Mutating a minibinder against a methylated-DNA-[protein]-cysteine S-methyltransferase DNA binding domain-containing protein from Bacillota

Target sequence: MNAFTKNAVEIIQSIPEGKVMTYGQIAALAGSPRGARQVVRILHSMSRKYKLCWHRVVSAQGKISIKDEEGYRLQIMLLQDEGVVVTNDGYVDLQQYGA

Starting binder, 80 residues: MSEEEIRRELELLAKIIRDFARFEAKVEREARGEAGGEPPEVLVEILESYPFSSLEAYRRFVRRARERYERLARELERLL

Folding the sequences together gives this model.
């Protein structure tokens, strides 16, 4: 596992309950500010093995962008259970809930 | 919420509750020294669908899901 991936995994695992980070924020903290696509791939391939808090990761505008309808609704439900407000259009206020 | 949105939410909540019940049944069988229950790959899929690192967090989530289910079920009955 390369250094970027190791750092990204650790950052995602550290997101506090009730807070979110963006793909780009994680990439920048992991050492490659342009690595947001790599963070998406890490979440897709490694969330099961490393028990990543995938539900706490959103797009740059705070949008929940999972294409799978069940996964999309589950992410919203998981965030709401942590006290995070999600709008009807699937947005989280990053000013309030950003870590 | 519309009737259709309530029904869709109830379907997801029912799945969440059912997944946990299948997980609990396996745990109880193992506590009694019994084999059987769900195939291992089904239980792995259930556990890996939910991002909880502790059983207490998972139980808490499911408890709230049951409460939400009951609330929405009552709301649906009022619409009918």

All structures and binding effects described here were computed rather than measured.

Round 1. The binder mutations Leu13→Val, Ser49→Gln and Arg68→Ser greatly reduced predicted binding relative to the starting design, the initial running best. Leu13, in helix 1, had packed against target Met77, while Ser49 (helix 2) and Arg68 (helix 3) only grazed the target. The shorter valine may have fallen short of the methionine, but no reliable pose emerged to show this.

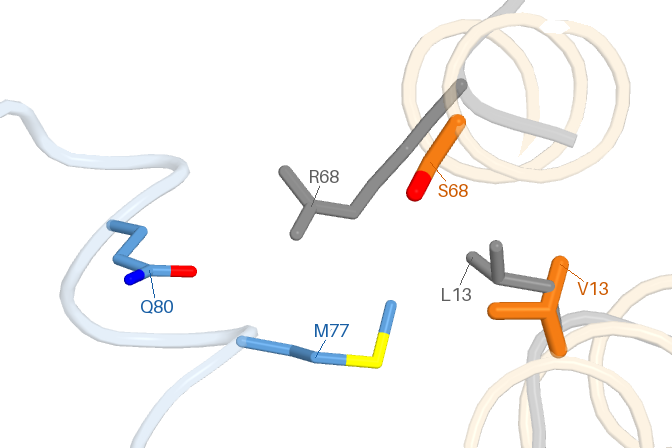
Leu13→Val and Arg68→Ser near target Met77 and Gln80, with old side chains gray, new ones orange and target residues blue. Here and below, any dashes link polar atoms that lie close in one sampled model; only those that persist from model to model count as bonds in the text.

Round 2. With Leu12→Ile and Leu13→Lys, the design came out far behind in the prediction, and its placement was uncertain. Both helix 1 leucines had rested on target Met77, Leu12 also on target Arg73. Lysine put a charge at a hydrophobic contact, a plausible cost.

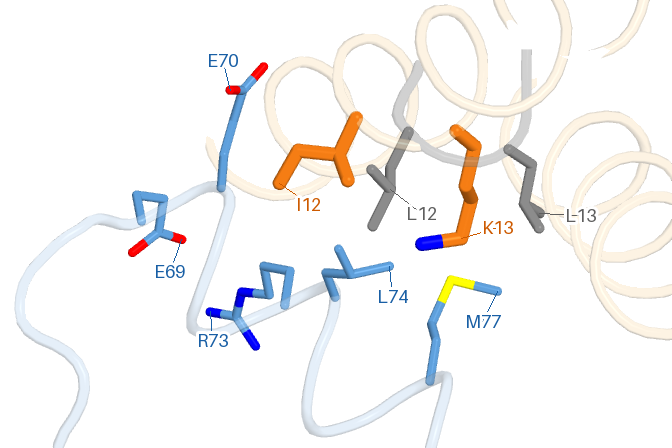
Leu12→Ile and Leu13→Lys near target Arg73, Leu74 and Met77.

Round 3. Leu13→Phe and Arg64→Glu sharply decreased predicted affinity, leaving no dependable pose. Arg64, in helix 3, had formed a salt bridge with target Asp81, which glutamate would be expected to repel. Phenylalanine may also have fitted poorly against target Met77.

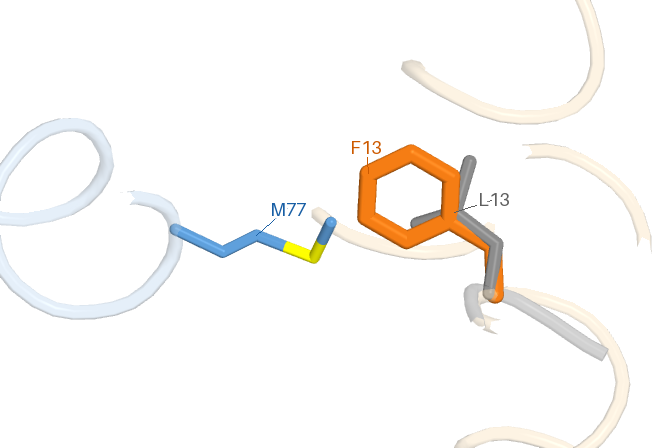
Leu13→Phe beside target Met77, overlaid on the earlier design's pose.

Round 4. After Leu12→Tyr and Glu48→Asp, predicted binding was much reduced and the complex could not be modelled with confidence. Glu48, in helix 2, had paired with target Arg48; aspartate kept the charge but had less reach. Tyrosine may have been too bulky for Leu12's place against target Arg73 and Met77.

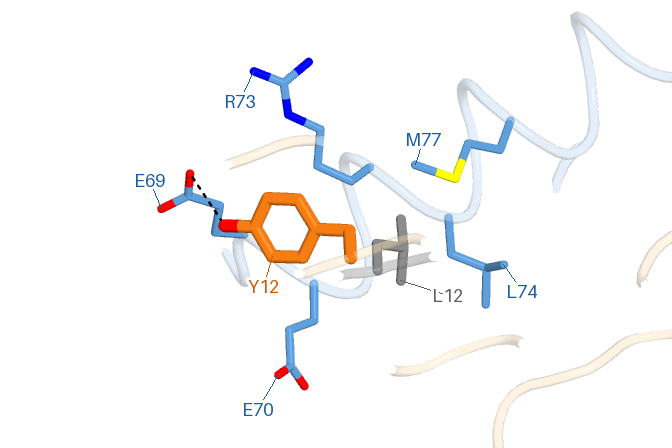
Leu12→Tyr near target Glu70, Arg73 and Met77.

Round 5. Lys15→Arg and Phe61→Tyr put the design far behind in the prediction, with no trustworthy pose. Lys15 (helix 1) had made a salt bridge with target Glu70, and Phe61 (helix 3) had packed on target Met77, Leu78 and Asp81. Both changes were conservative, though a hydroxyl could be costly to bury in that largely nonpolar patch.

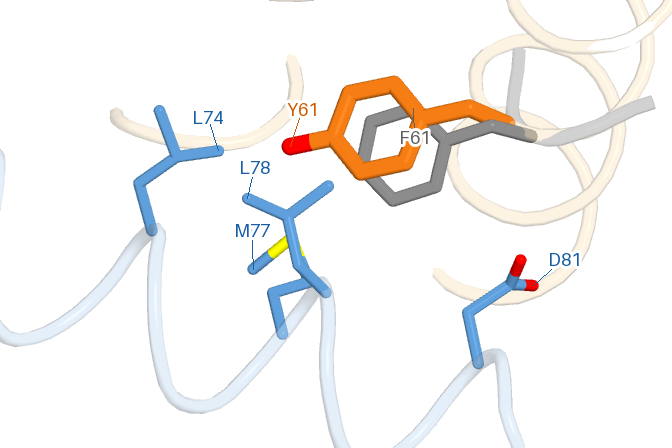
Phe61→Tyr near target Leu74, Met77, Leu78 and Asp81, overlaid on the earlier design's pose.

Round 6. Ile16→Val, Pro51→Ala and Phe52→Leu brought a large decrease in predicted affinity and an unresolved binding mode. In the loop after helix 2, Pro51 had lain against target Trp54, His55 and Leu78, and Phe52 against the same leucine. Ile16, in helix 1, had only brushed target Leu74 and Met77. All three replacements were smaller, perhaps thinning the hydrophobic packing.

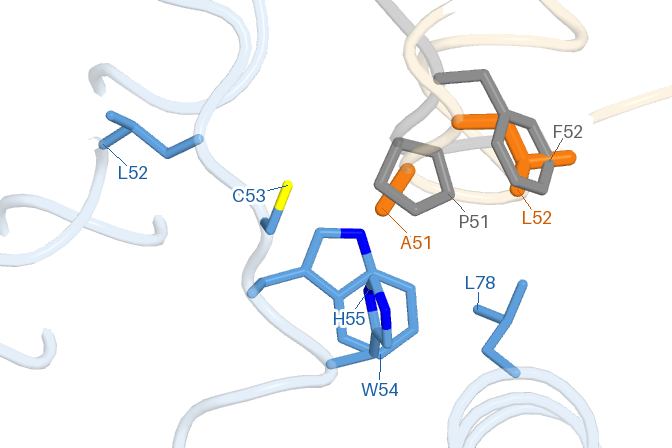
Pro51→Ala and Phe52→Leu near target Trp54, His55 and Leu78.

Round 7. Pro51→Tyr with Arg60→Asn also strongly reduced predicted binding, and no convincing pose was found. Arg60, in helix 3, had no persistent target contact, so suspicion fell on losing the proline, whose compact ring both restrains the backbone and had fitted against target Trp54 and His55.

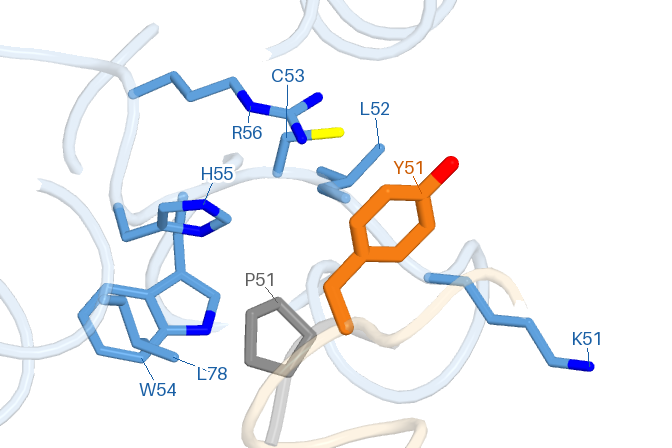
Pro51→Tyr near target Trp54, His55 and Leu78.

Round 8. The variant carrying Glu48→Gln and Pro51→Met came out far behind in the prediction, without a reliable placement. Glutamine lacked the charge that had paired with target Arg48, and methionine probably loosened the binder's loop. Their effects could not be separated.

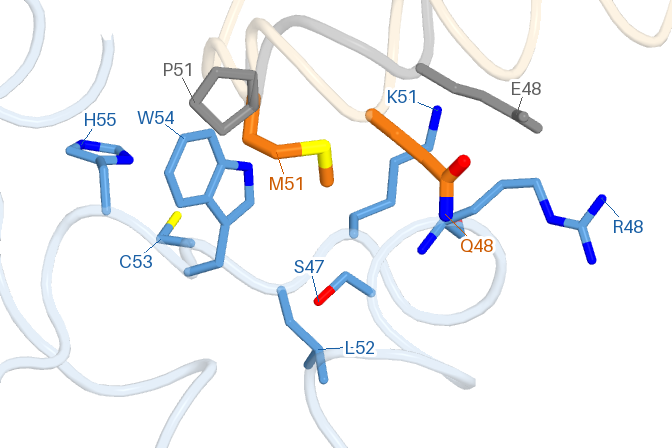
Glu48→Gln and Pro51→Met near target Arg48, Trp54 and His55.

Round 9. On introducing Leu12→Phe, Ile16→Val and Tyr50→Met, predicted affinity decreased steeply and the pose became doubtful. Tyr50, in the loop, had covered target Leu74. Swapping its flat ring for a flexible chain, while reshaping two helix 1 side chains, may have spoiled the fit around target Leu74 and Met77.

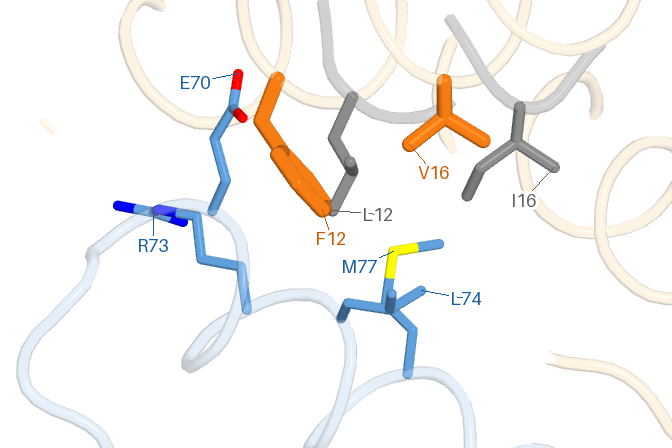
Leu12→Phe and Ile16→Val near target Arg73, Leu74 and Met77.

Round 10. Ile16→Val, Phe61→Leu and Arg64→Tyr left predicted binding greatly reduced, with no credible complex. Leucine offered less surface than Phe61 to target Met77 and Leu78, and tyrosine could not replace the salt bridge to target Asp81.

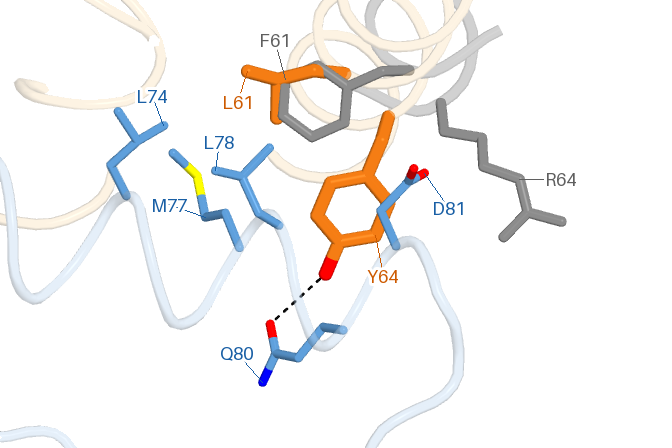
Phe61→Leu and Arg64→Tyr near target Met77, Leu78 and Asp81.

Round 11. Glu9→Val together with Glu48→Asp fell far behind in the prediction and gave no firm pose. Glu9, in helix 1, had packed on target Met77. Valine is short and a poorer helix former, and the aspartate again may have struggled to reach target Arg48.

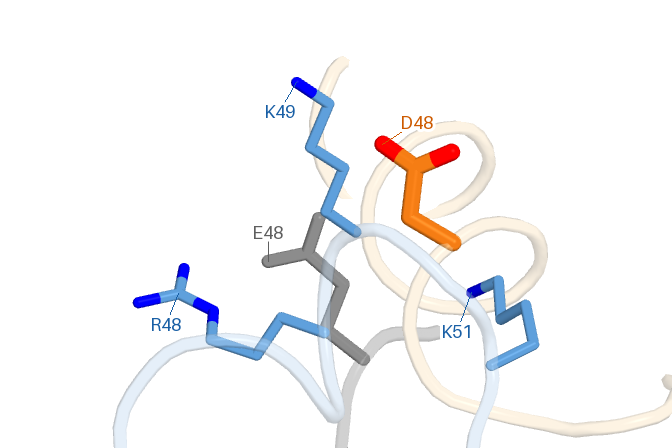
Glu48→Asp near target Arg48, Lys49 and Lys51, overlaid on the earlier design's pose.

Round 12. Glu9→Leu and Arg64→Asn decreased predicted affinity by a wide margin, and the binder's position was uncertain. Leucine might have suited target Met77, but it removed an acid near target Arg73, while asparagine gave up the charge pairing with target Asp81. The starting design remained the running best.

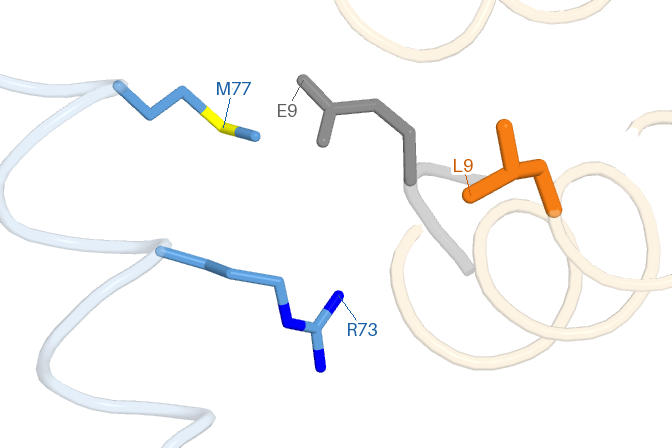
Glu9→Leu near target Arg73 and Met77.

Round 13. Val44→Ser and Leu47→Gln improved predicted binding, and the variant became the running best. In helix 2, Ser44 lost valine's faint contact with target Arg48, while Gln47, like the leucine, just grazed target Lys51. Elsewhere, target Arg73 gained a salt bridge with binder Glu9 and lost its backbone hydrogen bond with binder Arg8, whose like charge now lay close by. Polar side chains may suit this charged edge, but the local contacts did not explain the gain.

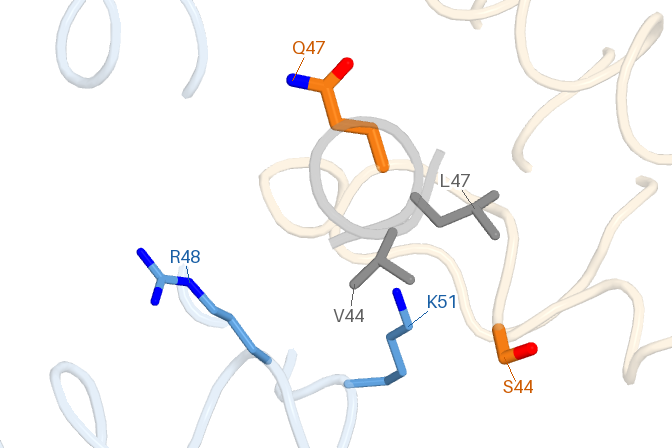
Val44→Ser and Leu47→Gln near target Arg48 and Lys51.

Round 14. Ser49→Lys and Pro51→Met came out far behind the new running best in the prediction. Lys49 made only glancing contacts. Met51 still packed on target Trp54 and His55 and added Cys53, but lost Leu78. A new salt bridge between binder Arg60 and target Asp81 did not compensate. As in the other Pro51 variants, the loop may have missed proline's shape and rigidity.

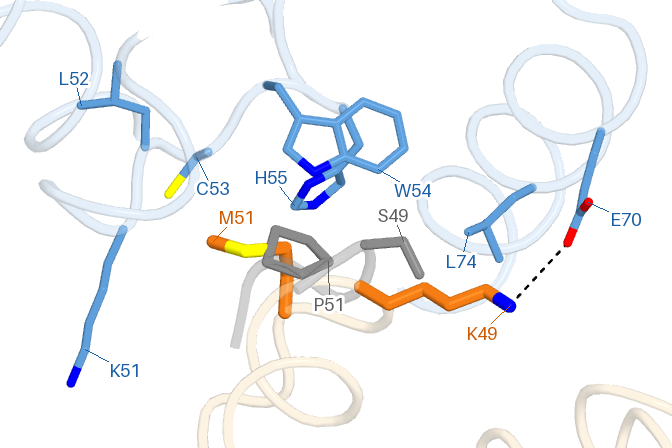
Ser49→Lys and Pro51→Met near target Cys53, Trp54, His55 and Leu74.

Round 15. With Ile16→Trp and Ser53→Asp, predicted affinity increased, and both were carried forward. Where isoleucine had scarcely reached, Trp16 packed on target Glu70, Arg73, Leu74 and Met77 and hydrogen-bonded to Glu70, apparently filling unused space. In the loop, Ser53 had made no lasting contact; Asp53 packed on target Cys53 and formed a salt bridge with target Arg56, though near the like-charged target Glu17. Binder Arg60 also paired with target Asp81, and Phe61 reached target Leu74, while Leu12 and Glu48 lost packing on target Met77 and Arg48, respectively. Either mutation could have driven the gain.

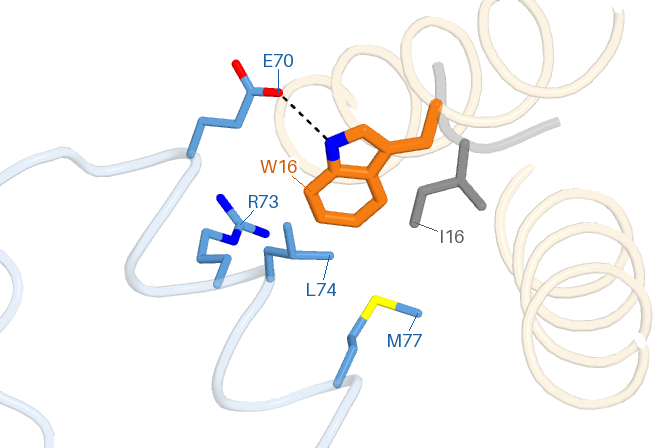
Ile16→Trp near target Glu70, Arg73, Leu74 and Met77.

Round 16. Leu13→Asp and Asp53→Asn greatly reduced predicted binding against that running best, and no dependable pose remained. The first placed a charge against target Met77, and the second removed the charge paired with target Arg56. Both were plausible costs, and neither mutation was kept.

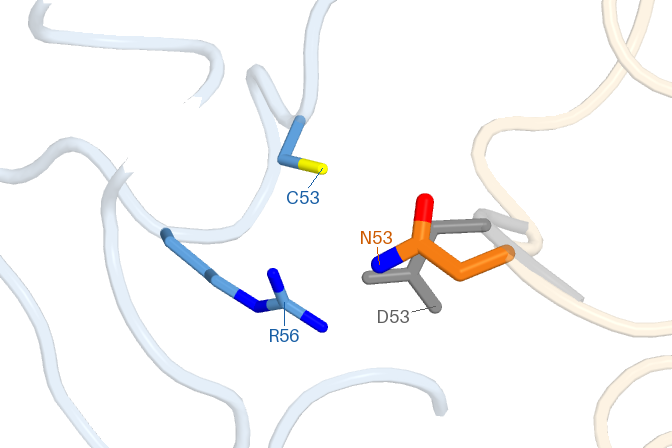
Asp53→Asn near target Cys53 and Arg56.

Round 17. Glu9→Asp, Ser49→His and Ala57→Ile came out ahead in the prediction and were retained. Asp9 kept the salt bridge to target Arg73 and added packing on target Met77. His49 lightly touched target Arg48, where serine had lacked a stable contact. In helix 3, Ala57 had grazed target Asp81, whereas the larger Ile57 packed on target Glu17. Binder Asp53 no longer sat close to that glutamate, Arg8 packed on target Glu69, and Arg68 hydrogen-bonded to target Gln80. The benefit may have been spread over these adjustments.

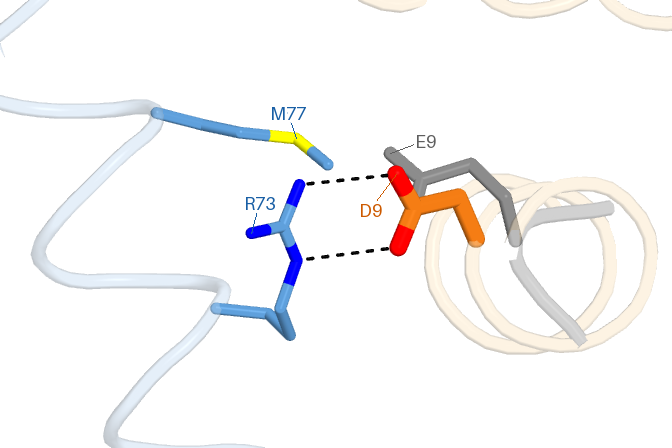
Glu9→Asp near target Arg73 and Met77.

The round 17 design was the best overall, far ahead of the start in predicted binding and with a confidently modelled interface. It combined the mutations of rounds 13, 15 and 17.

Final binder: MSEEEIRRDLELLAKWIRDFARFEAKVEREARGEAGGEPPEVLSEIQEHYPFDSLEIYRRFVRRARERYERLARELERLL

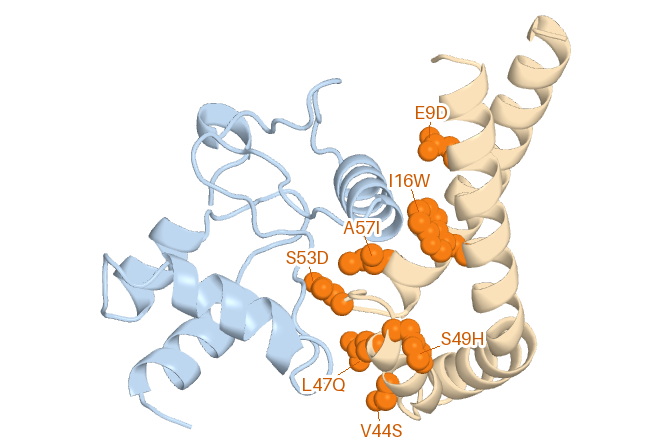
The final complex, with the target pale blue, the binder pale orange and side chains that differ from the start as orange spheres.

The predictions favor hydrophobic cover over target Leu74, Met77 and Leu78, supplied by binder Leu13, Tyr50, Phe52 and Phe61, with Leu12 alongside on target Glu70 and Arg73. They favor a large aromatic able to donate a hydrogen bond at binder position 16, and proline at 51 against target Trp54 and His55.

Around this core, they favor complementary charges: acids at binder positions 9 and 53 for target Arg73 and Arg56, lysine at 15 for target Glu70, and arginines at 60 and 64 for target Asp81, with Arg60 also serving target Glu17. At the rim, the favored design had Glu48 by target Arg48, polar residues at 44 and 47, and isoleucine at 57.

The predictions argue against replacing binder Leu12, Leu13, Glu48, Pro51, Phe61 or Arg64, shrinking position 16, or removing the acid at 9 or 53. Because every mutation was tested in combination, and most losing variants had no reliable pose, these single-position preferences remain inferences.